# Nanobody designs against a PTS EIIB type-3 domain-containing protein

The target was a PTS EIIB type-3 domain-containing protein from Coriobacteriaceae.

Target sequence: MKWMLCCFAGMTTSILGAKLEEEARGRGLDVEVKVFPIAEAESAMDGMQAILLGPHVKYMAEELAKTAGDIPIYIIPPQDFGMMNTKKIVDAVLEAIG

Starting nanobody, numbered sequentially along the chain: QVQLQESGGGLVQAGGSLRLSCAASGGLSGLNMIAWFRQAPGKAREFAAGILLYDGSTDYEDSVKGRFTISRDNAKNTMYLQMNSLKPEDTAVYYCAATRVLDIDGLPREKLYNYWGKGTQVTVSS

Co-folded model of the target and the binder:
């Protein structure tokens, strides 16, 4: 599976992406987390099973939903983003995928 | 695409009850937030009740709390709005809405919903 992860600028996004892949791997899931700037999200979402938005780019959810089709969009709660609560984030994304 | 069909509207006297249904074509799979919005004559459409399919959490507009209950039946791919103790000010067209966005605090945010039913009229006479 491929998940898109978008945050506002900063290296926290790359660290969170790697930790999400590690959590998924620990569950036996083959997940690649692709990190993109929010400005590239619409052009890069093809082939993704989920779009994860950091709290600072939550305002883009309405616009992305217009082009995402069947791809679910999960807005990471600020406390889970800040604490890198990868277990809760993976749980929520898997439920959003169905 | 997801298609939503409301039913259960009608005319009822104040103090009465109605149960609205929202059936989702293709099932509830991949929908993450479902809500009822209502539009009274001459007014903007407003949030009434919503549910996160992620964990079953619900939210209600203050004026309907304790009187309205949102629920779902996943086996029938249907969401319900039980409306008790109805008042004339509850008169509105009621719309079922859904989205693939999961935002824990976003249930009342109309702009997140991109699938809409045609609406069902509820009229509460005094």
């Amino acid at each position: 599976m491929k998940w898109m992860l978008c945050c506002f600028a900063g290296m926290t996004t790359s660290i969170l992406g790697a930790k999400l892949e590690e959590e998924a791997r620990g569950r036996g899931l083959d997940v690649e987390v692709k990190v993109f700037p929010i400005a590239e999200a619409e052009s890069a979402m093809d082939g993704m099973q989920a779009i994860l938005l950091g709290p600072h780019v939550k305002y883009m959810a309405e616009e992305l939903a217009k082009t995402a089709g069947d791809i679910p969009i999960y807005i990471i709660p600020p406390q889970d983003f800040g604490m890198m609560n990868t277990k809760k984030i993976v749980d929520a994304v898997l439920e959003a995928i169905g | 695409q997801v298609q939503l069909q409301e039913s259960g509207g009608g005319l009822v006297q104040a103090g009465g009850s109605l149960r609205l249904s929202c059936a989702a074509s293709g099932g509830l799979s991949g929908l993450n937030m479902i809500a009822w919005f209502r539009q009274a004559p001459g007014k903007a459409r407003e949030f009434a009740a919503g549910i996160l399919l992620y964990d079953g959490s619900t939210d209600y507009e203050d004026s309907v709390k304790g009187r309205f209950t949102i629920s779902r039946d996943n086996a029938k791919n249907t969401m319900y709005l039980q409306m008790n103790s109805l008042k004339p000010e509850d008169t509105a067209v009621y719309y079922c809405a859904a989205t693939r966005v999961l935002d824990i605090d976003g249930l009342p945010r109309e702009k997140l919903y991109n699938y809409w039913g045609k609406g069902t009229q509820v009229t509460v006479s005094s």

All structures and outcomes described here were computed predictions, not measurements.

## 1. Tyr54Arg and Asn114Asp

In the starting design, the initial template, Tyr54 (CDR2) rested against target helix residues Ala92 and Glu95, while Asn114 (CDR3) grazed target Ala65. The variant looked like a far worse binder in the prediction. No reliable complex emerged, leaving the effect of each new charge unknown.

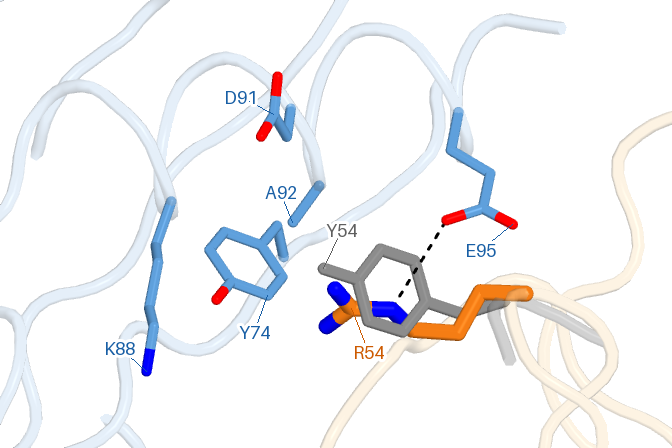
Tyr54Arg near target Ala92 and Glu95, with the old side chain gray, the new one orange and target residues blue. The close-ups each come from a single predicted structure, whose polar contacts are dashed; only those that persist from model to model count as bonds in the text.

## 2. Leu112Ile and Asn114Phe

Leu112 (CDR3) lay against target helix residues Ala61 and Glu62, with Asn114 at the contact's edge. When these mutations were introduced, the predicted complex was much weaker. Its geometry was uncertain, though altered branching or aromatic bulk may have fitted the helix poorly.

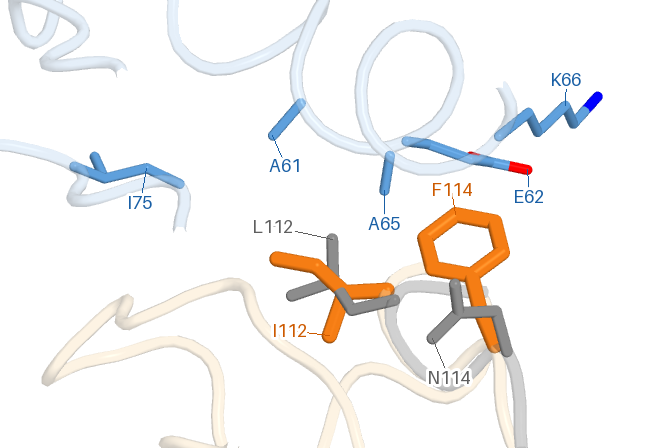
Leu112Ile and Asn114Phe near target Ala61, Glu62 and Ala65.

## 3. Tyr54Phe and Asp105Ser

Tyr54 touched target Ala92 and Glu95, whereas Asp105 (CDR3) had no lasting partner. Per the model, the mutations probably impaired recognition of the target. Phe54 kept only the Glu95 contact, and Ser105 brushed target Lys58. Removing a negative charge near that lysine may have contributed.

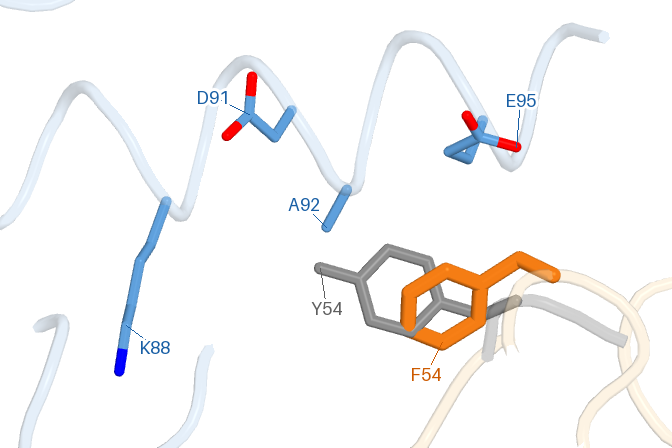
Tyr54Phe near target Ala92 and Glu95.

## 4. Val101Glu, Leu102Gly and Tyr115Phe

In CDR3, Val101 touched target strand residue Ile73, and Tyr115 grazed target Gly69. Leu102 formed backbone hydrogen bonds with target Ile73 and Ile75 and leaned on Tyr74. Against the target, the variant was predicted to perform far worse than the template. No binding mode was established. A charge on this hydrophobic surface and a flexible glycine could both have disturbed the strand pairing.

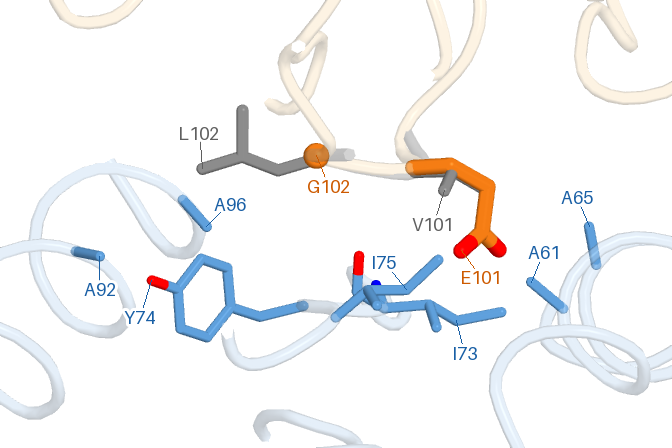
Val101Glu and Leu102Gly, overlaid on the template's pose, near target Ile73, Tyr74 and Ile75.

## 5. Leu102Tyr, Asp103Trp, Leu112Ile and Asn114His

Beside strand-pairing Leu102, Asp103 (CDR3) formed a salt bridge with target Lys58 and touched Ile75. Leu112 and Asn114 faced the target helix carrying Ala61 and Ala65. The main finding was a greatly weakened predicted interaction. The nanobody could not be placed reliably, plausibly owing to aromatic crowding and the missing acid.

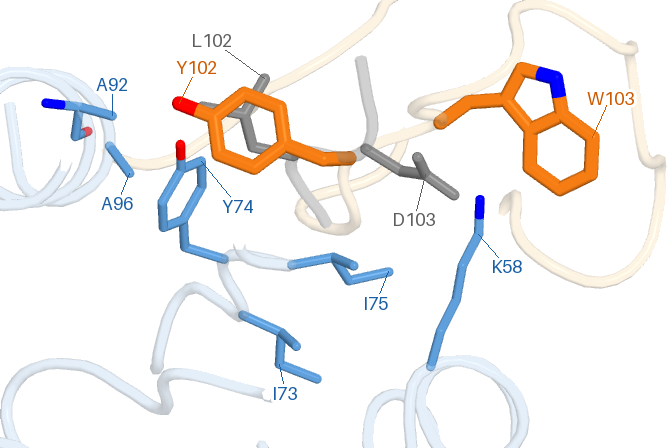
Leu102Tyr and Asp103Trp, overlaid on the template's pose, near target Lys58 and Tyr74.

## 6. Arg100Met, Ile104Val and Leu112Lys

Arg100 (CDR3) formed a salt bridge with target loop residue Asp70 and a backbone hydrogen bond with Ile73. Ile104 (CDR3) touched target Pro77, and Leu112 touched target Ala61 and Glu62. In the model, this variant appeared a much poorer binder. No dependable pose resulted. Methionine could not form the salt bridge, but that loss was not tested alone.

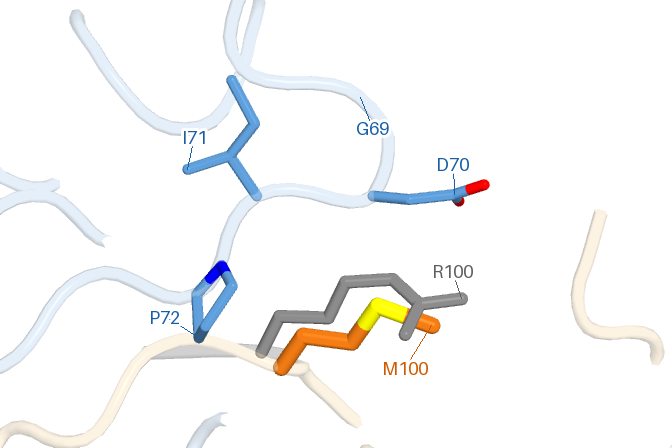
Arg100Met, overlaid on the template's pose, near target Asp70.

## 7. Tyr54Val, Arg100Gln and Val101Thr

Tyr54, Arg100 and Val101 contacted target Glu95, Asp70 and Ile73, respectively. With these mutations, the computed complex was far weaker. Its arrangement was unresolved. Losing the arginine's charge and placing a hydroxyl beside target Ile73 were both possible causes.

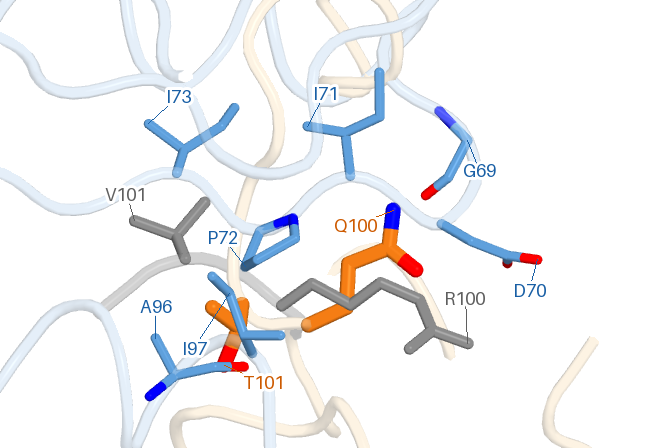
Arg100Gln and Val101Thr, overlaid on the template's pose, near target Asp70 and Ile73.

## 8. Tyr54Ala, Pro108Ser and Arg109Glu

Tyr54 lay on target Ala92 and Glu95. In CDR3, Pro108 had no steady contact, and Arg109 sat near the similarly charged target Lys58. According to the model, the mutations probably enhanced recognition, and this design became the template.

Glu109 formed a salt bridge with target Lys58, Ala54 still touched target Glu95, and Ser108 remained unengaged. Val101 gained target Ile75, while Leu112 lost target Glu62. Turning repulsion into attraction was the likeliest benefit, although it was not isolated.

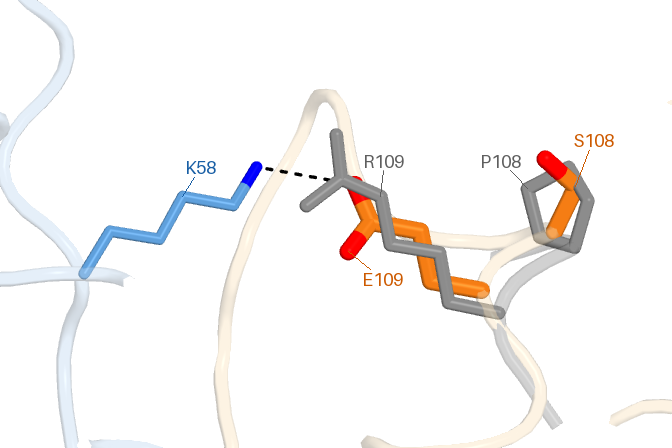
Arg109Glu and Pro108Ser with target Lys58.

## 9. Ala54Leu, Arg100Tyr, Leu112Phe and Asn114Trp

Ala54 touched target Glu95, and Arg100 paired with target Asp70. Leu112 now only grazed target Ala61, while Asn114 hydrogen-bonded to the target backbone at Ala65. The variant's predicted performance fell far below the template's. No credible complex formed, perhaps because the aromatic rings crowded the interface while removing polar interactions.

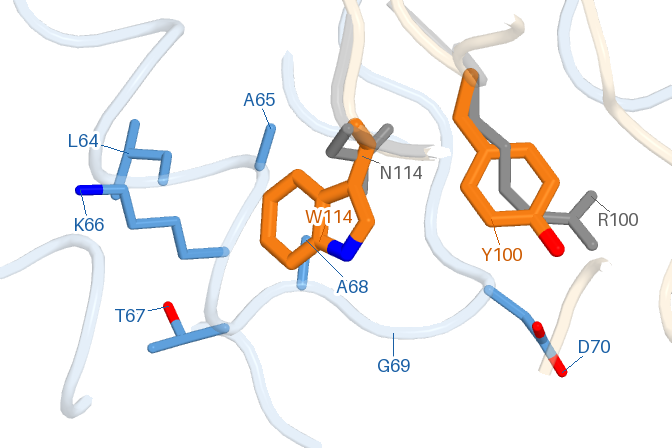
Arg100Tyr and Asn114Trp, overlaid on the template's pose, near target Ala65 and Asp70.

## 10. Asn32Val, Ala54His, Arg100Val and Leu102Ile

Asn32 (CDR1) touched target Ala96, and Ala54 touched target Glu95. Arg100 and Leu102 paired with the target strand, the arginine also bridging to Asp70. The net effect was a weaker predicted interaction.

Val32, His54 and the backbone pairing preserved the earlier contacts. Val100 touched target Ala65, Asp70, Ile71 and Ile73, Ile102 added target Ala96, and Val101 reached target Ala61. The extra packing apparently did not offset other costs, possibly including the lost salt bridge.

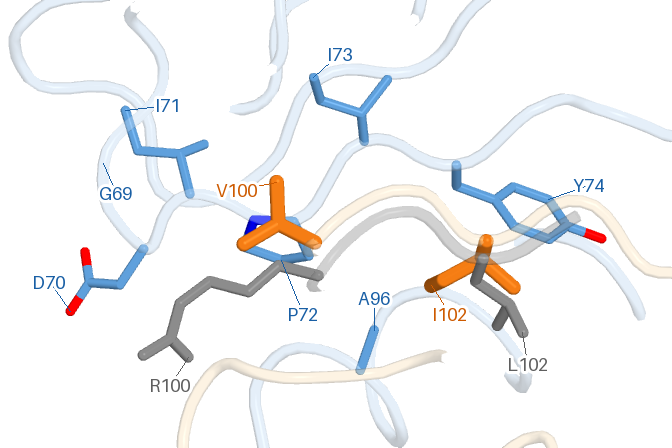
Arg100Val and Leu102Ile near target Asp70, Ile73 and Tyr74.

## 11. Ala54Arg, Leu102Ile, Asp103Trp and Lys111His

Ala54, Leu102, Asp103 and Lys111 (CDR3) contacted target Glu95, Tyr74, Lys58 and Glu62, respectively. The modelled variant looked like a far worse binder than the template. It had no reliable pose. Since Ile102 had allowed strand pairing in design 10, the loss of Asp103 was a stronger suspect.

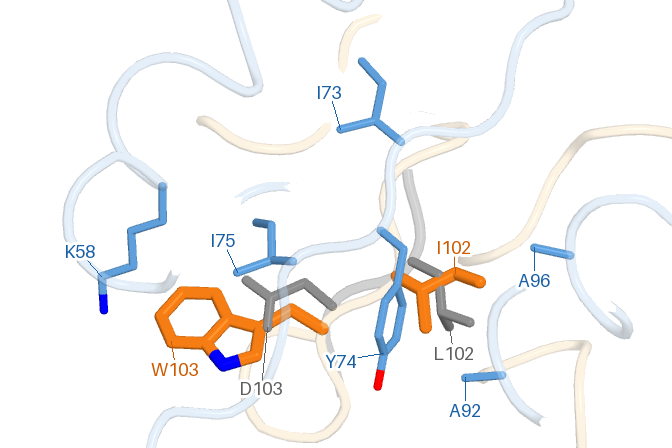
Leu102Ile and Asp103Trp near target Lys58, Tyr74 and Ile75.

## 12. Leu52Arg, Ala54Phe, Glu109Arg and Asn114Ser

Leu52 (CDR2) had no steady partner, and Ala54 touched target Glu95. Glu109 paired with target Lys58, and Asn114 bonded to the backbone of target Ala65. When these mutations were introduced, the predicted complex was much weaker.

Arg109 again faced a like charge, Ser114 merely grazed target Ala65, and Ile104 lost target Pro77. Arg52 stayed unengaged, and Phe54 kept its target contact. The result was consistent with design 8 in suggesting that target Lys58 favored an acidic partner.

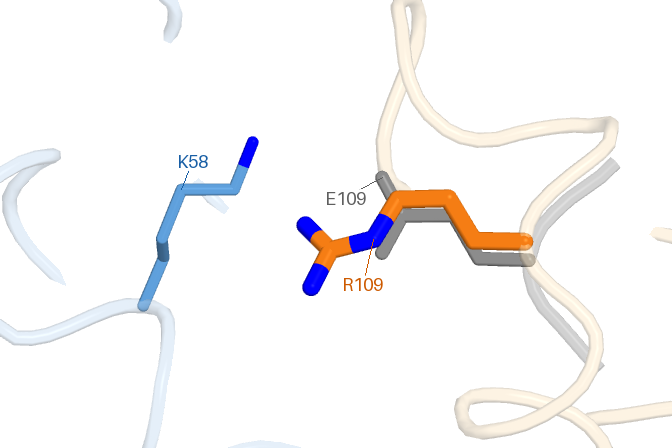
Glu109Arg with target Lys58.

## 13. Asn32Tyr, Leu102Lys, Asp103Leu and Lys111Tyr

Asn32 and Lys111 touched target Ala96 and Glu62, respectively, while Leu102 and Asp103 engaged the target strand and Lys58. Per the model, recognition was probably severely impaired. The complex was unresolved, but adding a lysine and removing an acid plausibly clashed with the charge of target Lys58.

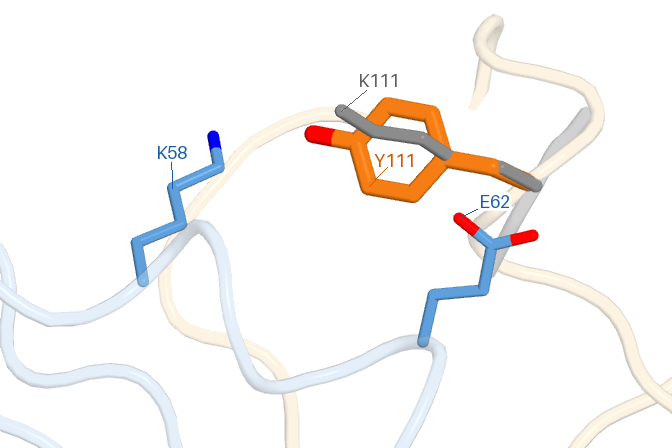
Lys111Tyr, overlaid on the template's pose, near target Lys58 and Glu62.

## 14. Asn32Arg, Arg100Ser, Asp103Thr and Lys111Gln

Arg100 and Asp103 formed salt bridges with target Asp70 and Lys58, while Asn32 and Lys111 touched target Ala96 and Glu62. Against the target, the variant was expected to perform far worse than the template. No trustworthy pose appeared, possibly because neutral side chains could replace neither bridge.

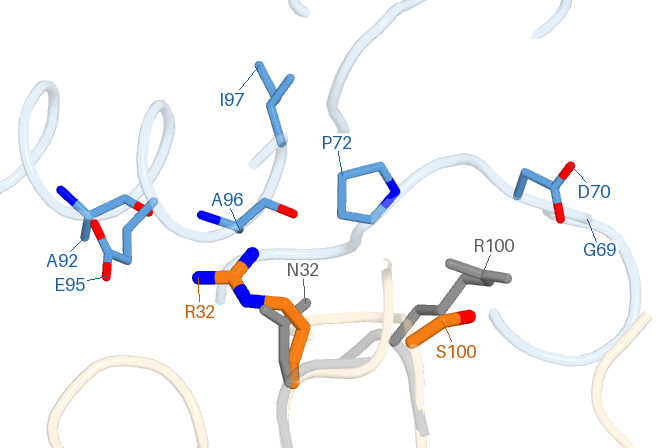
Arg100Ser and Asn32Arg, overlaid on the template's pose, near target Asp70 and Ala96.

## 15. Asp55Ser, Val101Ile, Ile104Leu and Asn114Thr

Asp55 (CDR2) had no lasting contact, Val101 lay on target Ile73 and Ile75, and Ile104 touched target Pro77. Asn114 bonded to the backbone of target Ala65. Together, the mutations strengthened the predicted interaction, and this design became the template.

Ile101 kept the strand contacts and reached target Ala61 and Ala65, probably filling the hydrophobic space between strand and helix better. Only light contacts were made by Ser55 (target Glu95), Leu104 (target Tyr74 and Pro77) and Thr114 (target Ala65). No mutation was tested separately.

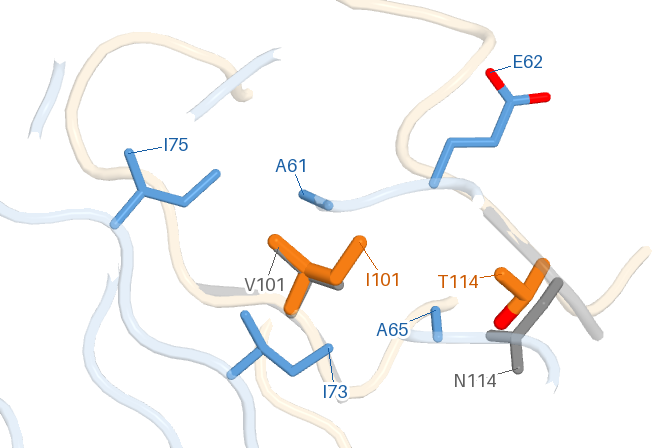
Val101Ile and Asn114Thr near target Ala61, Ala65, Ile73 and Ile75.

## 16. Leu102Thr and Asp103Gly

Leu102 paired with the target strand and touched Tyr74 and Ala96, while Asp103 engaged target Lys58 and Ile75. The variant looked like a much worse binder in the prediction. It lacked a dependable pose, plausibly because hydrophobic packing and a salt bridge were removed together.

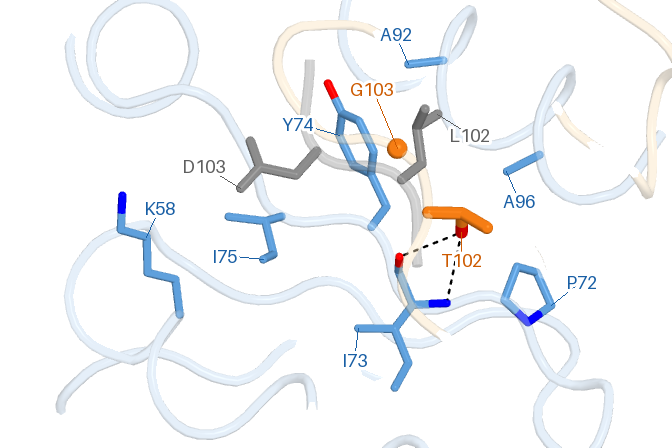
Leu102Thr and Asp103Gly near target Lys58, Tyr74 and Ala96.

## 17. Ile34Leu and Leu53Asn

Neither Ile34 (CDR1) nor Leu53 (CDR2) steadily touched the target. With both mutations, the predicted complex was tighter, and the design became the template. Neither new residue made steady contact, so direct interactions did not explain the gain. An effect on loop shape was possible.

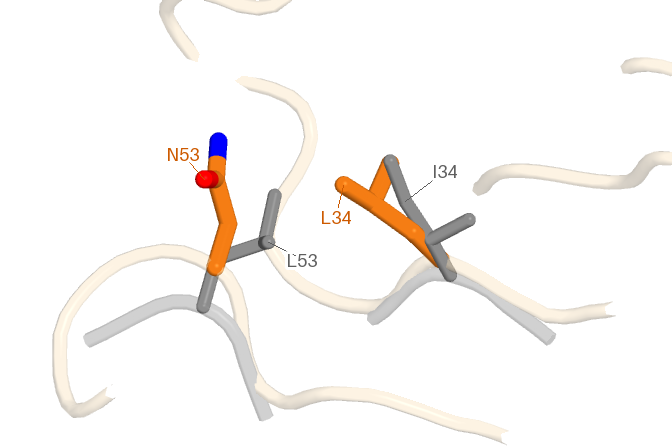
Ile34Leu and Leu53Asn, with no target residue close enough to be drawn.

## Final design and target preferences

Design 17 was the best overall, combining the mutations of designs 8, 15 and 17. It was predicted to bind far better than the starting nanobody, with a confidently modelled interface.

Final sequence: QVQLQESGGGLVQAGGSLRLSCAASGGLSGLNMLAWFRQAPGKAREFAAGILNASGSTDYEDSVKGRFTISRDNAKNTMYLQMNSLKPEDTAVYYCAATRILDLDGLSEEKLYTYWGKGTQVTVSS

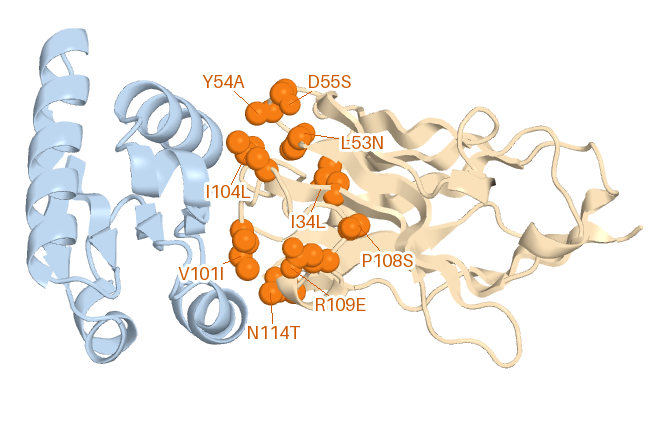
The final complex, with the target pale blue, the nanobody pale orange and side chains differing from the start as orange spheres.

The predictions favored a CDR3 whose backbone, at positions 100 and 102, paired with target strand residues Ile73 and Ile75. They favored aliphatic side chains along it: Ile101 between that strand and target Ala61 and Ala65, and Leu102 against target Tyr74, Ala92 and Ala96. Acids at 103 and 109 complemented target Lys58. Arginine remained preferred at 100, against target Asp70, although the final model did not retain their salt bridge. At the periphery, Asn32 and a small Ala54 sufficed against target Ala96 and Glu95.

The predictions disfavored positive charge near target Lys58, polar residues at 101 or 102, glycine in the paired segment, and aromatic bulk at the CDR3 contacts. Every design replacing Asp103 or Leu112 lost a reliable pose. Because mutations were always combined, these preferences remained inferences.